Reshaping a nanobody against the UPF0102 protein CQA42_01165

The starting design is a 126-residue nanobody that sits across a helix and neighbouring strands of its target, the UPF0102 protein CQA42_01165 from Campylobacterales. Every structure and binding outcome described here is computed, not measured.

Target sequence: MKNNKLSSRQKGNIAENRAKEYLLDNGFEIITSNYYTPYGEIDIIATKDNIYHFIEVKSGDKIEPLLNITQKKLERIYKSIDIYLSKNNIDVIYSVDVIRICRDKIDFFSNVSYG

Starting nanobody: EVQLVESGGGLVQPGGSLRLSCAASGRTFGIRRMAWFRQAPGQEREFVAGISVSDGSTLYADSVRGRFTNSRDNSKNTLYLQMNSLRAEDTAVYYCAASLVLAPDTLDREDVYSYWGQGTLVTVSS

Modelled complex:
Amino acid sequence: MKNNKLSSRQKGNIAENRAKEYLLDNGFEIITSNYYTPYGEIDIIATKDNIYHFIEVKSGDKIEPLLNITQKKLERIYKSIDIYLSKNNIDVIYSVDVIRICRDKIDFFSNVSYG
Amino acid sequence: EVQLVESGGGLVQPGGSLRLSCAASGRTFGIRRMAWFRQAPGQEREFVAGISVSDGSTLYADSVRGRFTNSRDNSKNTLYLQMNSLRAEDTAVYYCAASLVLAPDTLDREDVYSYWGQGTLVTVSS
């Protein structure tokens, strides 16, 4: 029986798929994903209660690396968010979040740019 | 989890027709988009046709526009692909895919599709 090969993109999508399911189960609507800009990629863009959430998905990572996002990475994320908001003519409150997936555990860290 | 099962593939002569079906089961309440992709031997997988669940809007690859029709039965969570005027270059494994992503301008982006079927083979003989 031939093995069903997964591309590198498909393997990365497994974690992102679990994150998307988690978000739906928690009342979010997923607007888009894998949003590319010259400054990088936003993994998931979602909404809940009229708040936009720009979400990075990490799998297998420890909680502590989440709290140590570099200033340079945050600047790139904000530039990508600005592009998205401008392109879609959006002027609303937003949050930058992280979803961490470790085996069977999913953690949601909201508004990590301030905490 | 969503499970997708394709059916309806087979051998057909050039100029013939086939109808593919894709039955979705599991947590289907979150599906926002469904699409068909295909992969010919030695080729990369390519987009064929997509449909948005919310408003029924469709997108077709240029190579199939006017020959293939994508449709969905909401009551059965089933996606259909009516393939008419088949050509040898339509020979491929056809995959059904589903996405939890709402944005309509990404119907043809493979990387937004969360769930994939095992595929069904369509062979258009010489």

Numbering is sequential along each chain, and substitutions always belong to the nanobody. Its CDR3 loop supplies most of the interface. Along the target helix, nanobody L100 rests against K20, E21 and L24, while nanobody S114 and Y115 hydrogen-bond to N17 and E21, respectively. Nanobody V101, L102 and A103 follow a target strand, pairing backbones with its I30 and I31, and nanobody R109 and D111 reach target S33, N34 and Y36. From CDR1, R27 forms salt bridges with target E21 and D25. Each candidate is made from, and compared with, the best design so far, called the template.

The first candidate carries L100Y/L102I, changing the leucine on the target helix and the one against target E29 and I31. Predicted binding is stronger, and this becomes the template. Both positions keep their contacts, and Y100 adds a hydrogen bond to target E21, as does the backbone of nanobody E1, although D111 loses its bond to target Y36. Tyrosine may suit a patch that is part nonpolar and part charged, but the credit belongs to the pair.

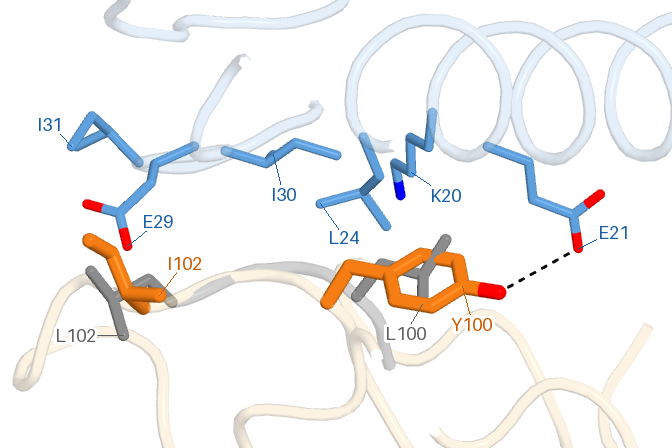
L100Y/L102I beside target K20, E21, L24 and E29 to I31, with old side chains gray, new ones orange and target residues blue. These views use one predicted model apiece and draw its polar contacts as dashes; the text follows the consensus of the predictions, so the two can differ.

V101T/Y115R replaces the valine lying on target T32 and the tyrosine bonded to target E21. The pair is predicted to weaken binding greatly. The nanobody has no reliable placement, so the cause is uncertain: a more polar position 101 or the missing tyrosine could each contribute.

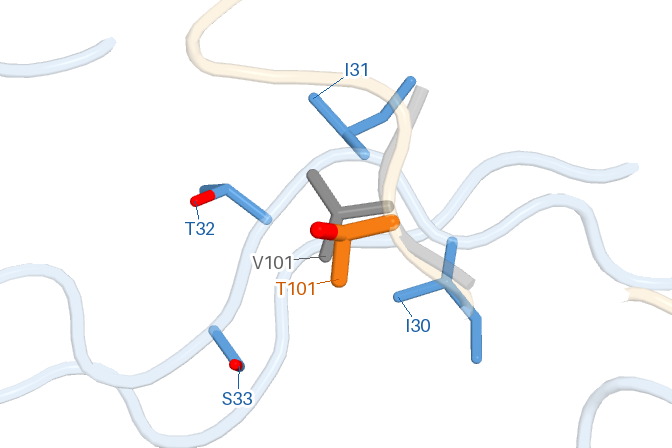
V101T beside target I30, I31, T32 and S33.

Y100Q/V101M alters neighbours that touch the target helix and target T32, respectively. Predicted binding is far weaker, and the arrangement of the complex is uncertain. Glutamine lacks the ring's broad packing surface, and methionine may be too long for the valine's place.

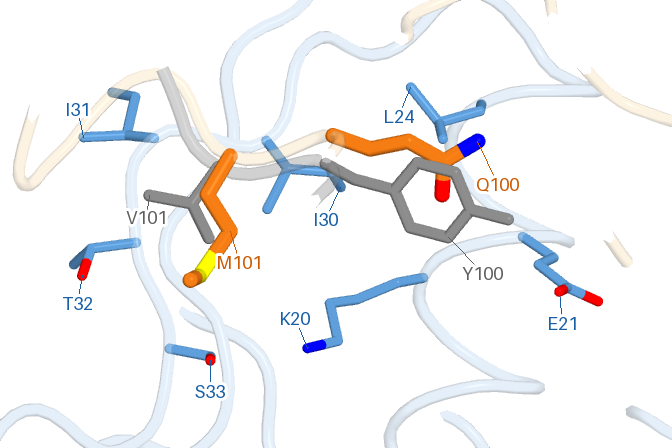
Y100Q/V101M with target K20, E21, L24 and I30 to S33.

In Y100R/R109Y, the tyrosine on the target helix changes along with the arginine that bonds to the backbone of target S33 and N34. This is predicted to destabilize the complex severely. No dependable binding mode emerges. Arginine at 100 may be repelled by target K20, and tyrosine at 109 offers fewer hydrogen-bond donors.

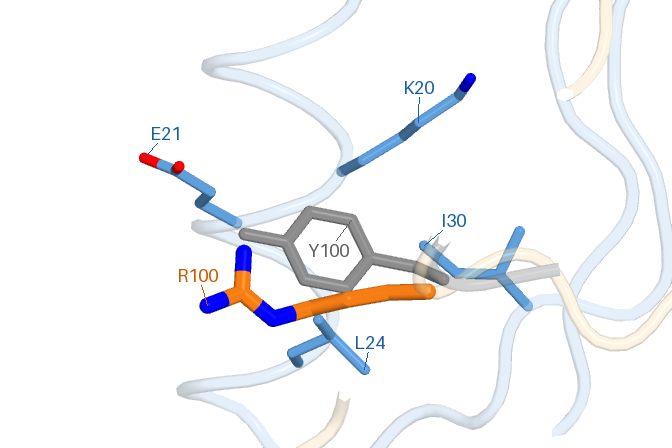
Y100R laid onto the template's pose, near target K20, E21, L24 and I30.

Y100R/T106V combines the same substitution on the helix with one at a threonine that only grazes target T32. Predicted binding is much weaker, with no trustworthy geometry. Y100R is the shared suspect in these two candidates, though neither isolates it.

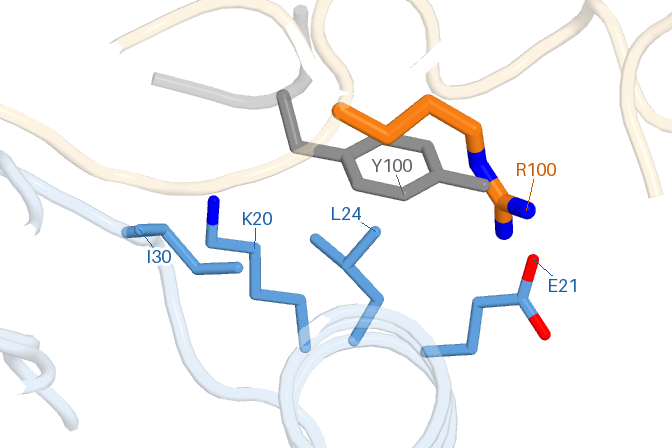
Y100R from this candidate, overlaid on the template's pose by target K20, E21, L24 and I30.

A103I/D111L changes an alanine that touches and pairs backbones with target I31, and an aspartate just brushing target S33, N34 and Y36. The combination is predicted to diminish binding sharply. New contacts cannot be assigned, but a bulky, branched isoleucine might disturb the backbone pairing.

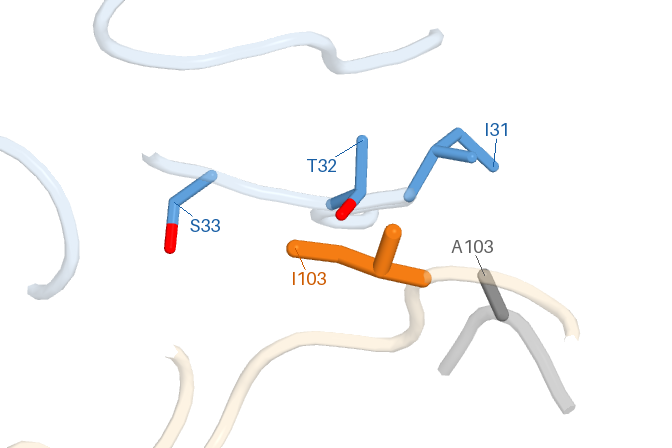
A103I laid onto the template's pose, beside target I31, T32 and S33.

Y115F removes only the hydroxyl from the tyrosine that hydrogen-bonds to target E21. Predicted binding is weaker. The ring now leans on target N17, but the bond to E21 is gone, as are the salt bridge from nanobody R27 to E21 and the backbone bond from nanobody S114 to N17. The hydroxyl appears to support a wider polar network on the helix.

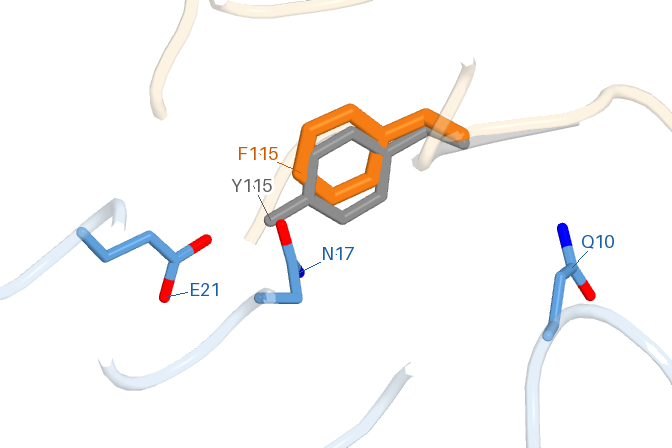
Y115F near target Q10, N17 and E21, with the template laid onto the new pose.

I102L/S114P restores the leucine along target E29 to I31 and replaces a serine that bonds to target N17 through both backbone and side chain. It is predicted to weaken binding drastically, leaving the nanobody's position unresolved. Proline is the likelier cause, since it restricts the backbone and has no amide hydrogen, whereas the starting design accommodates L102.

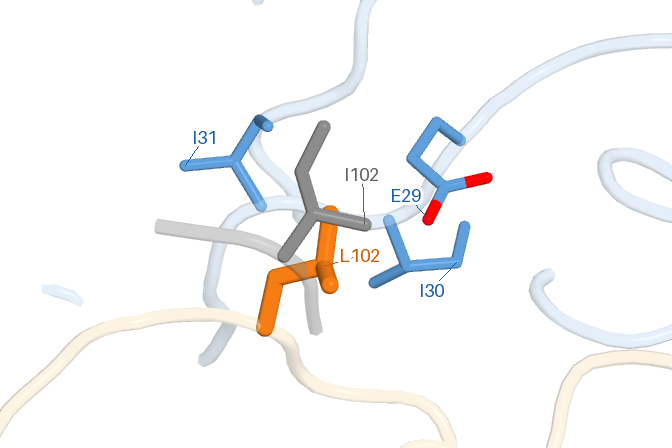
I102L against target E29, I30 and I31.

S114G strips the side chain from that same serine at target N17. This is predicted to strengthen binding, and the candidate becomes the template. The side-chain bond disappears, but the backbone bond survives and nanobody Y115 now settles against N17. Glycine's small size and flexibility may let the loop fit the helix more closely, outweighing a lost hydrogen bond.

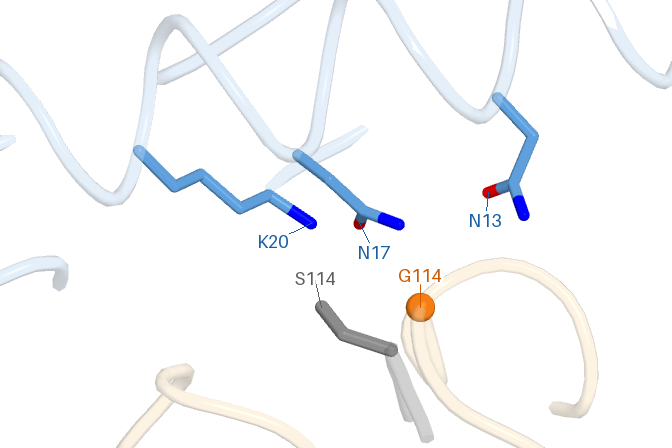
S114G beside target N13, N17 and K20.

G114T/Y115F changes both residues touching target N17, including the tyrosine bonded to target E21. Predicted binding is far weaker. Both new side chains lie against N17, but the backbone bond to it and the hydroxyl bond to E21 are lost. Packing seems a poor replacement for these bonds, and the milder effect of Y115F on the earlier template suggests that threonine adds to the cost.

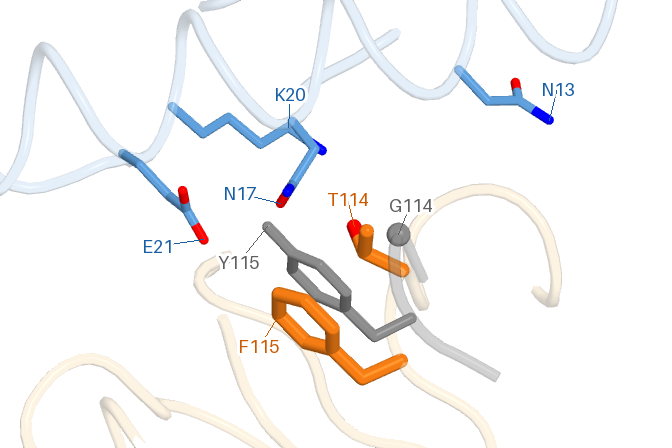
G114T/Y115F with target N13, N17, K20 and E21.

D111Y/Y115W enlarges an aspartate at the fringe of target N34 and Y36, and the tyrosine at target N17 and E21. The pair is predicted to destabilize the complex greatly. Y111 fits against target N34 and Y36, but nanobody R109 loses its bonds to the target backbone. W115 touches target N17 without bonding to E21. Added bulk apparently comes at the expense of more useful polar contacts.

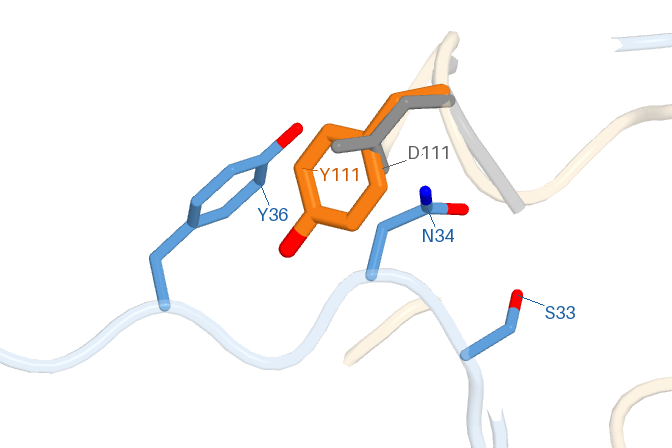
D111Y beside target S33, N34 and Y36.

Y100H/V101Q puts polar side chains where tyrosine covers target K20, E21 and L24 and valine meets target T32. Predicted binding is much weaker, and no clear docking is found. A smaller ring and a less hydrophobic neighbour probably pack less well.

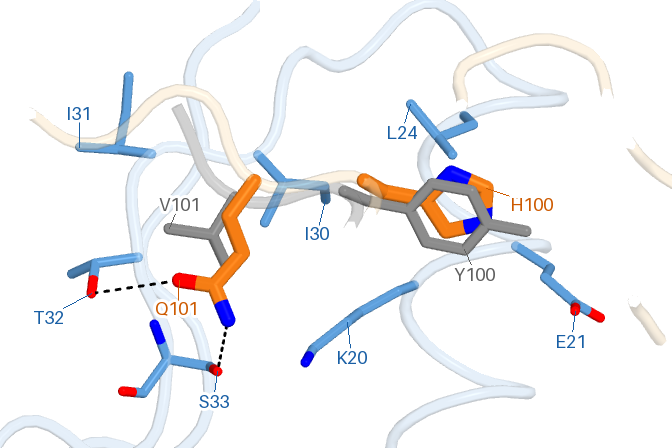
Y100H/V101Q near target K20, E21, L24 and I30 to S33.

R27G/G114D removes an arginine that touches target E21 and pairs with target D25, and adds a carboxylate at the glycine bonded to target N17. This is predicted to diminish binding severely. The contacts are uncertain, but both substitutions make the nanobody more negative near an acidic stretch of helix, which may be unfavorable.

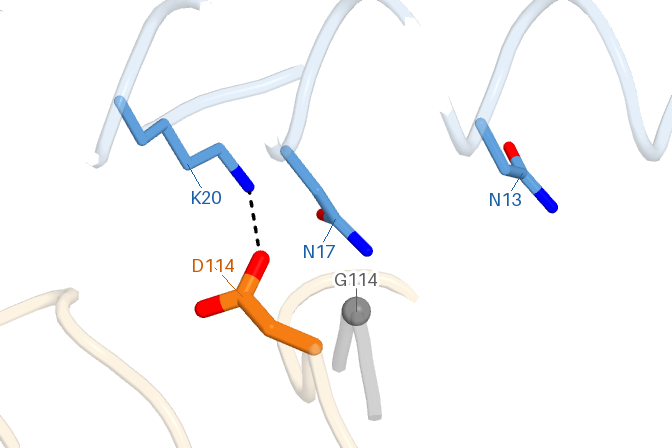
G114D beside target N13, N17 and K20.

R33L/A103D changes a CDR1 arginine with no lasting target contact and the alanine on target I31. The pair is predicted to boost binding and is carried into the template. D103 keeps the backbone bond to I31 but no longer packs there. Nanobody I102 shifts its packing from target I31 to I30 and loses a backbone bond with I31. These contacts do not explain the gain.

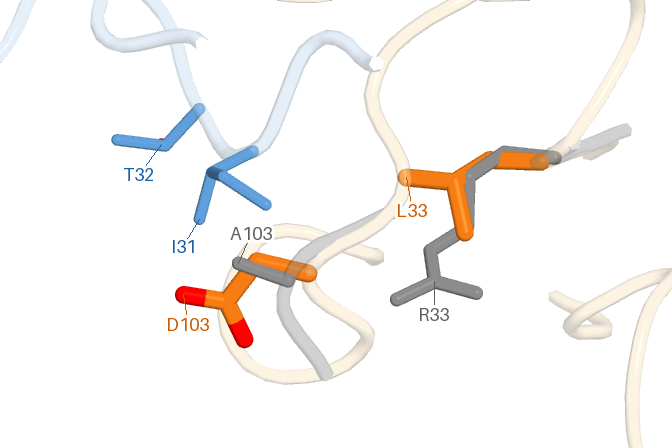
R33L/A103D with target I31 and T32.

T106V, now alone, swaps a hydroxyl for a methyl group on a residue that skims target T32. Predicted binding is essentially unchanged, so the template stays. V106 remains peripheral, while nanobody I102 regains its backbone bond with target I31 and R109 loses its bond to target S33, shifts that may offset each other.

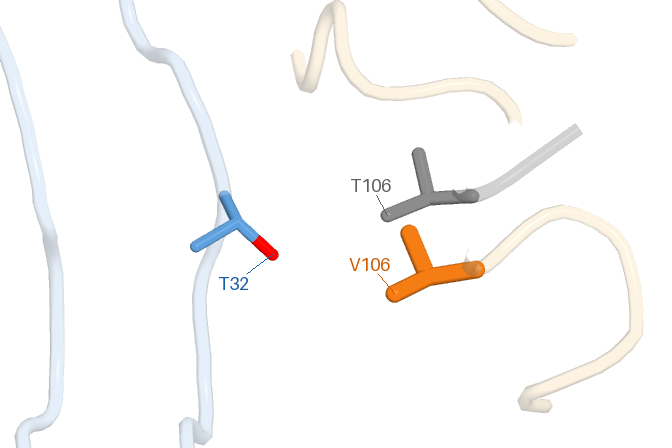
T106V beside target T32.

R109M/D111E replaces the arginine bonded to the backbone of target S33 and N34, and lengthens an aspartate that in this template touches target N34 and bonds to Y36. Predicted binding is far weaker, without a reliable model of the complex. Methionine's side chain cannot donate arginine's hydrogen bonds, a plausible cause, although glutamate may contribute.

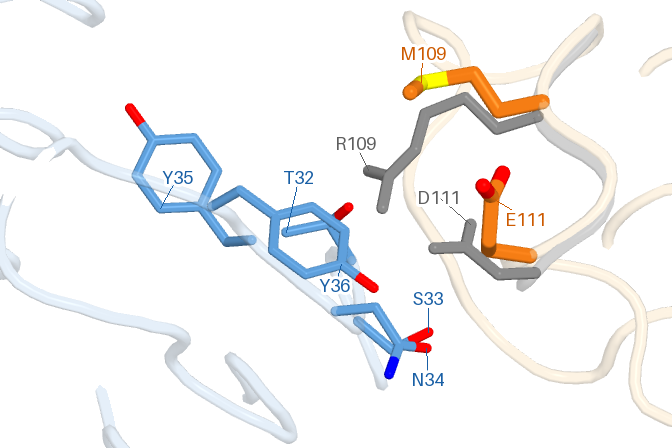
R109M/D111E laid onto the template's pose, along target T32 to Y36.

G30S/D108P alters a CDR1 glycine in glancing contact with target L24 and a CDR3 aspartate with no consistent target partner. It is predicted to stabilize the complex and becomes the template. Neither new residue gains a contact, but nanobody R27 now rests on target L24, and I102 again packs against target I31. The effect may be indirect, as both substitutions narrow the shapes a loop can adopt.

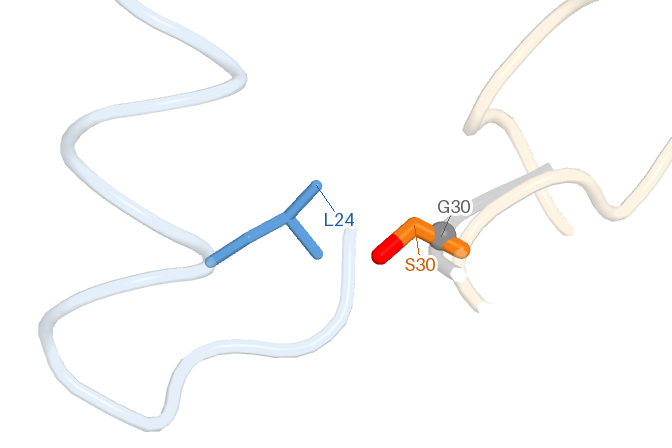
G30S near target L24.

V101F places an aromatic ring where valine lies on target T32. This single substitution is predicted to weaken binding greatly. The nanobody finds no convincing position, suggesting that there is too little room beside the strand for so large a side chain.

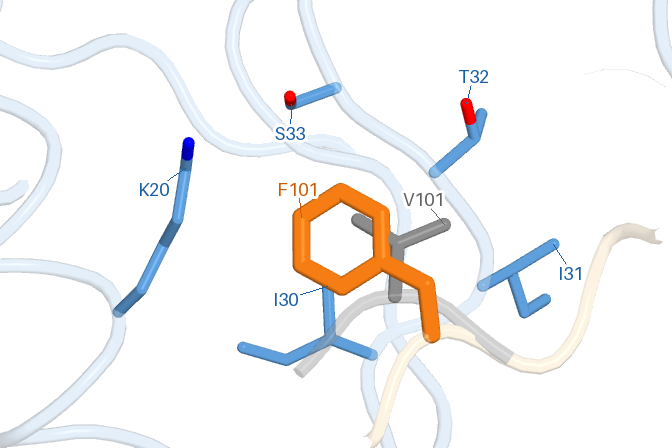
V101F among target K20 and I30 to S33.

The best design is therefore the template carrying G30S/R33L/L100Y/L102I/A103D/D108P/S114G. Its predicted binding is far stronger than the starting design's, and its interface is modelled with confidence, although framework R45 lies near the like-charged target R9.

Final nanobody: EVQLVESGGGLVQPGGSLRLSCAASGRTFSIRLMAWFRQAPGQEREFVAGISVSDGSTLYADSVRGRFTNSRDNSKNTLYLQMNSLRAEDTAVYYCAASYVIDPDTLPREDVYGYWGQGTLVTVSS

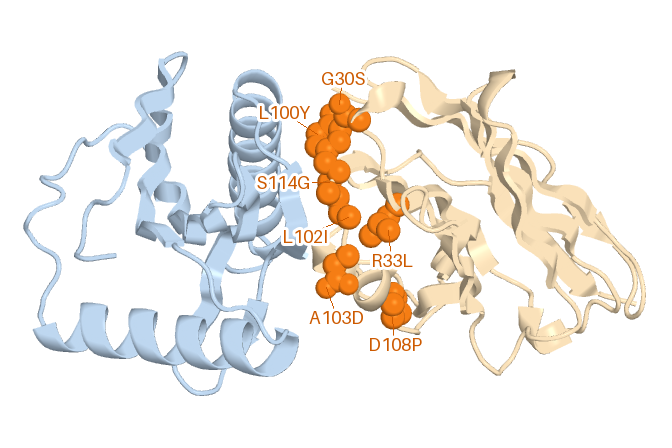
The whole final complex, with the target pale blue, the nanobody pale orange and side chains that differ from the start as orange spheres.

The predictions favor a binder that holds the target's helix and adjoining strand together. On the helix, they favor tyrosine at 100 to cover target E21 and L24 and bond to E21, glycine at 114 with its backbone bonded to target N17, and tyrosine at 115 with its hydroxyl on E21. Arginine at 27 complements target D25.

Along the strand, they favor a compact valine at 101 against target T32, an aliphatic residue such as isoleucine at 102, and backbone pairing from 102 and 103 to target I30 and I31, which alanine or aspartate at 103 permits. Arginine at 109 supplies hydrogen bonds to the backbone of target S33 and N34.

The clearest things to avoid are a large ring at 101 and loss of the hydroxyl at 115. On the less certain evidence of paired substitutions, the predictions also disfavor glutamine, histidine or arginine at 100, polar or longer side chains at 101, isoleucine at 103, proline, threonine or aspartate at 114, and replacement of nanobody R27, R109 or D111.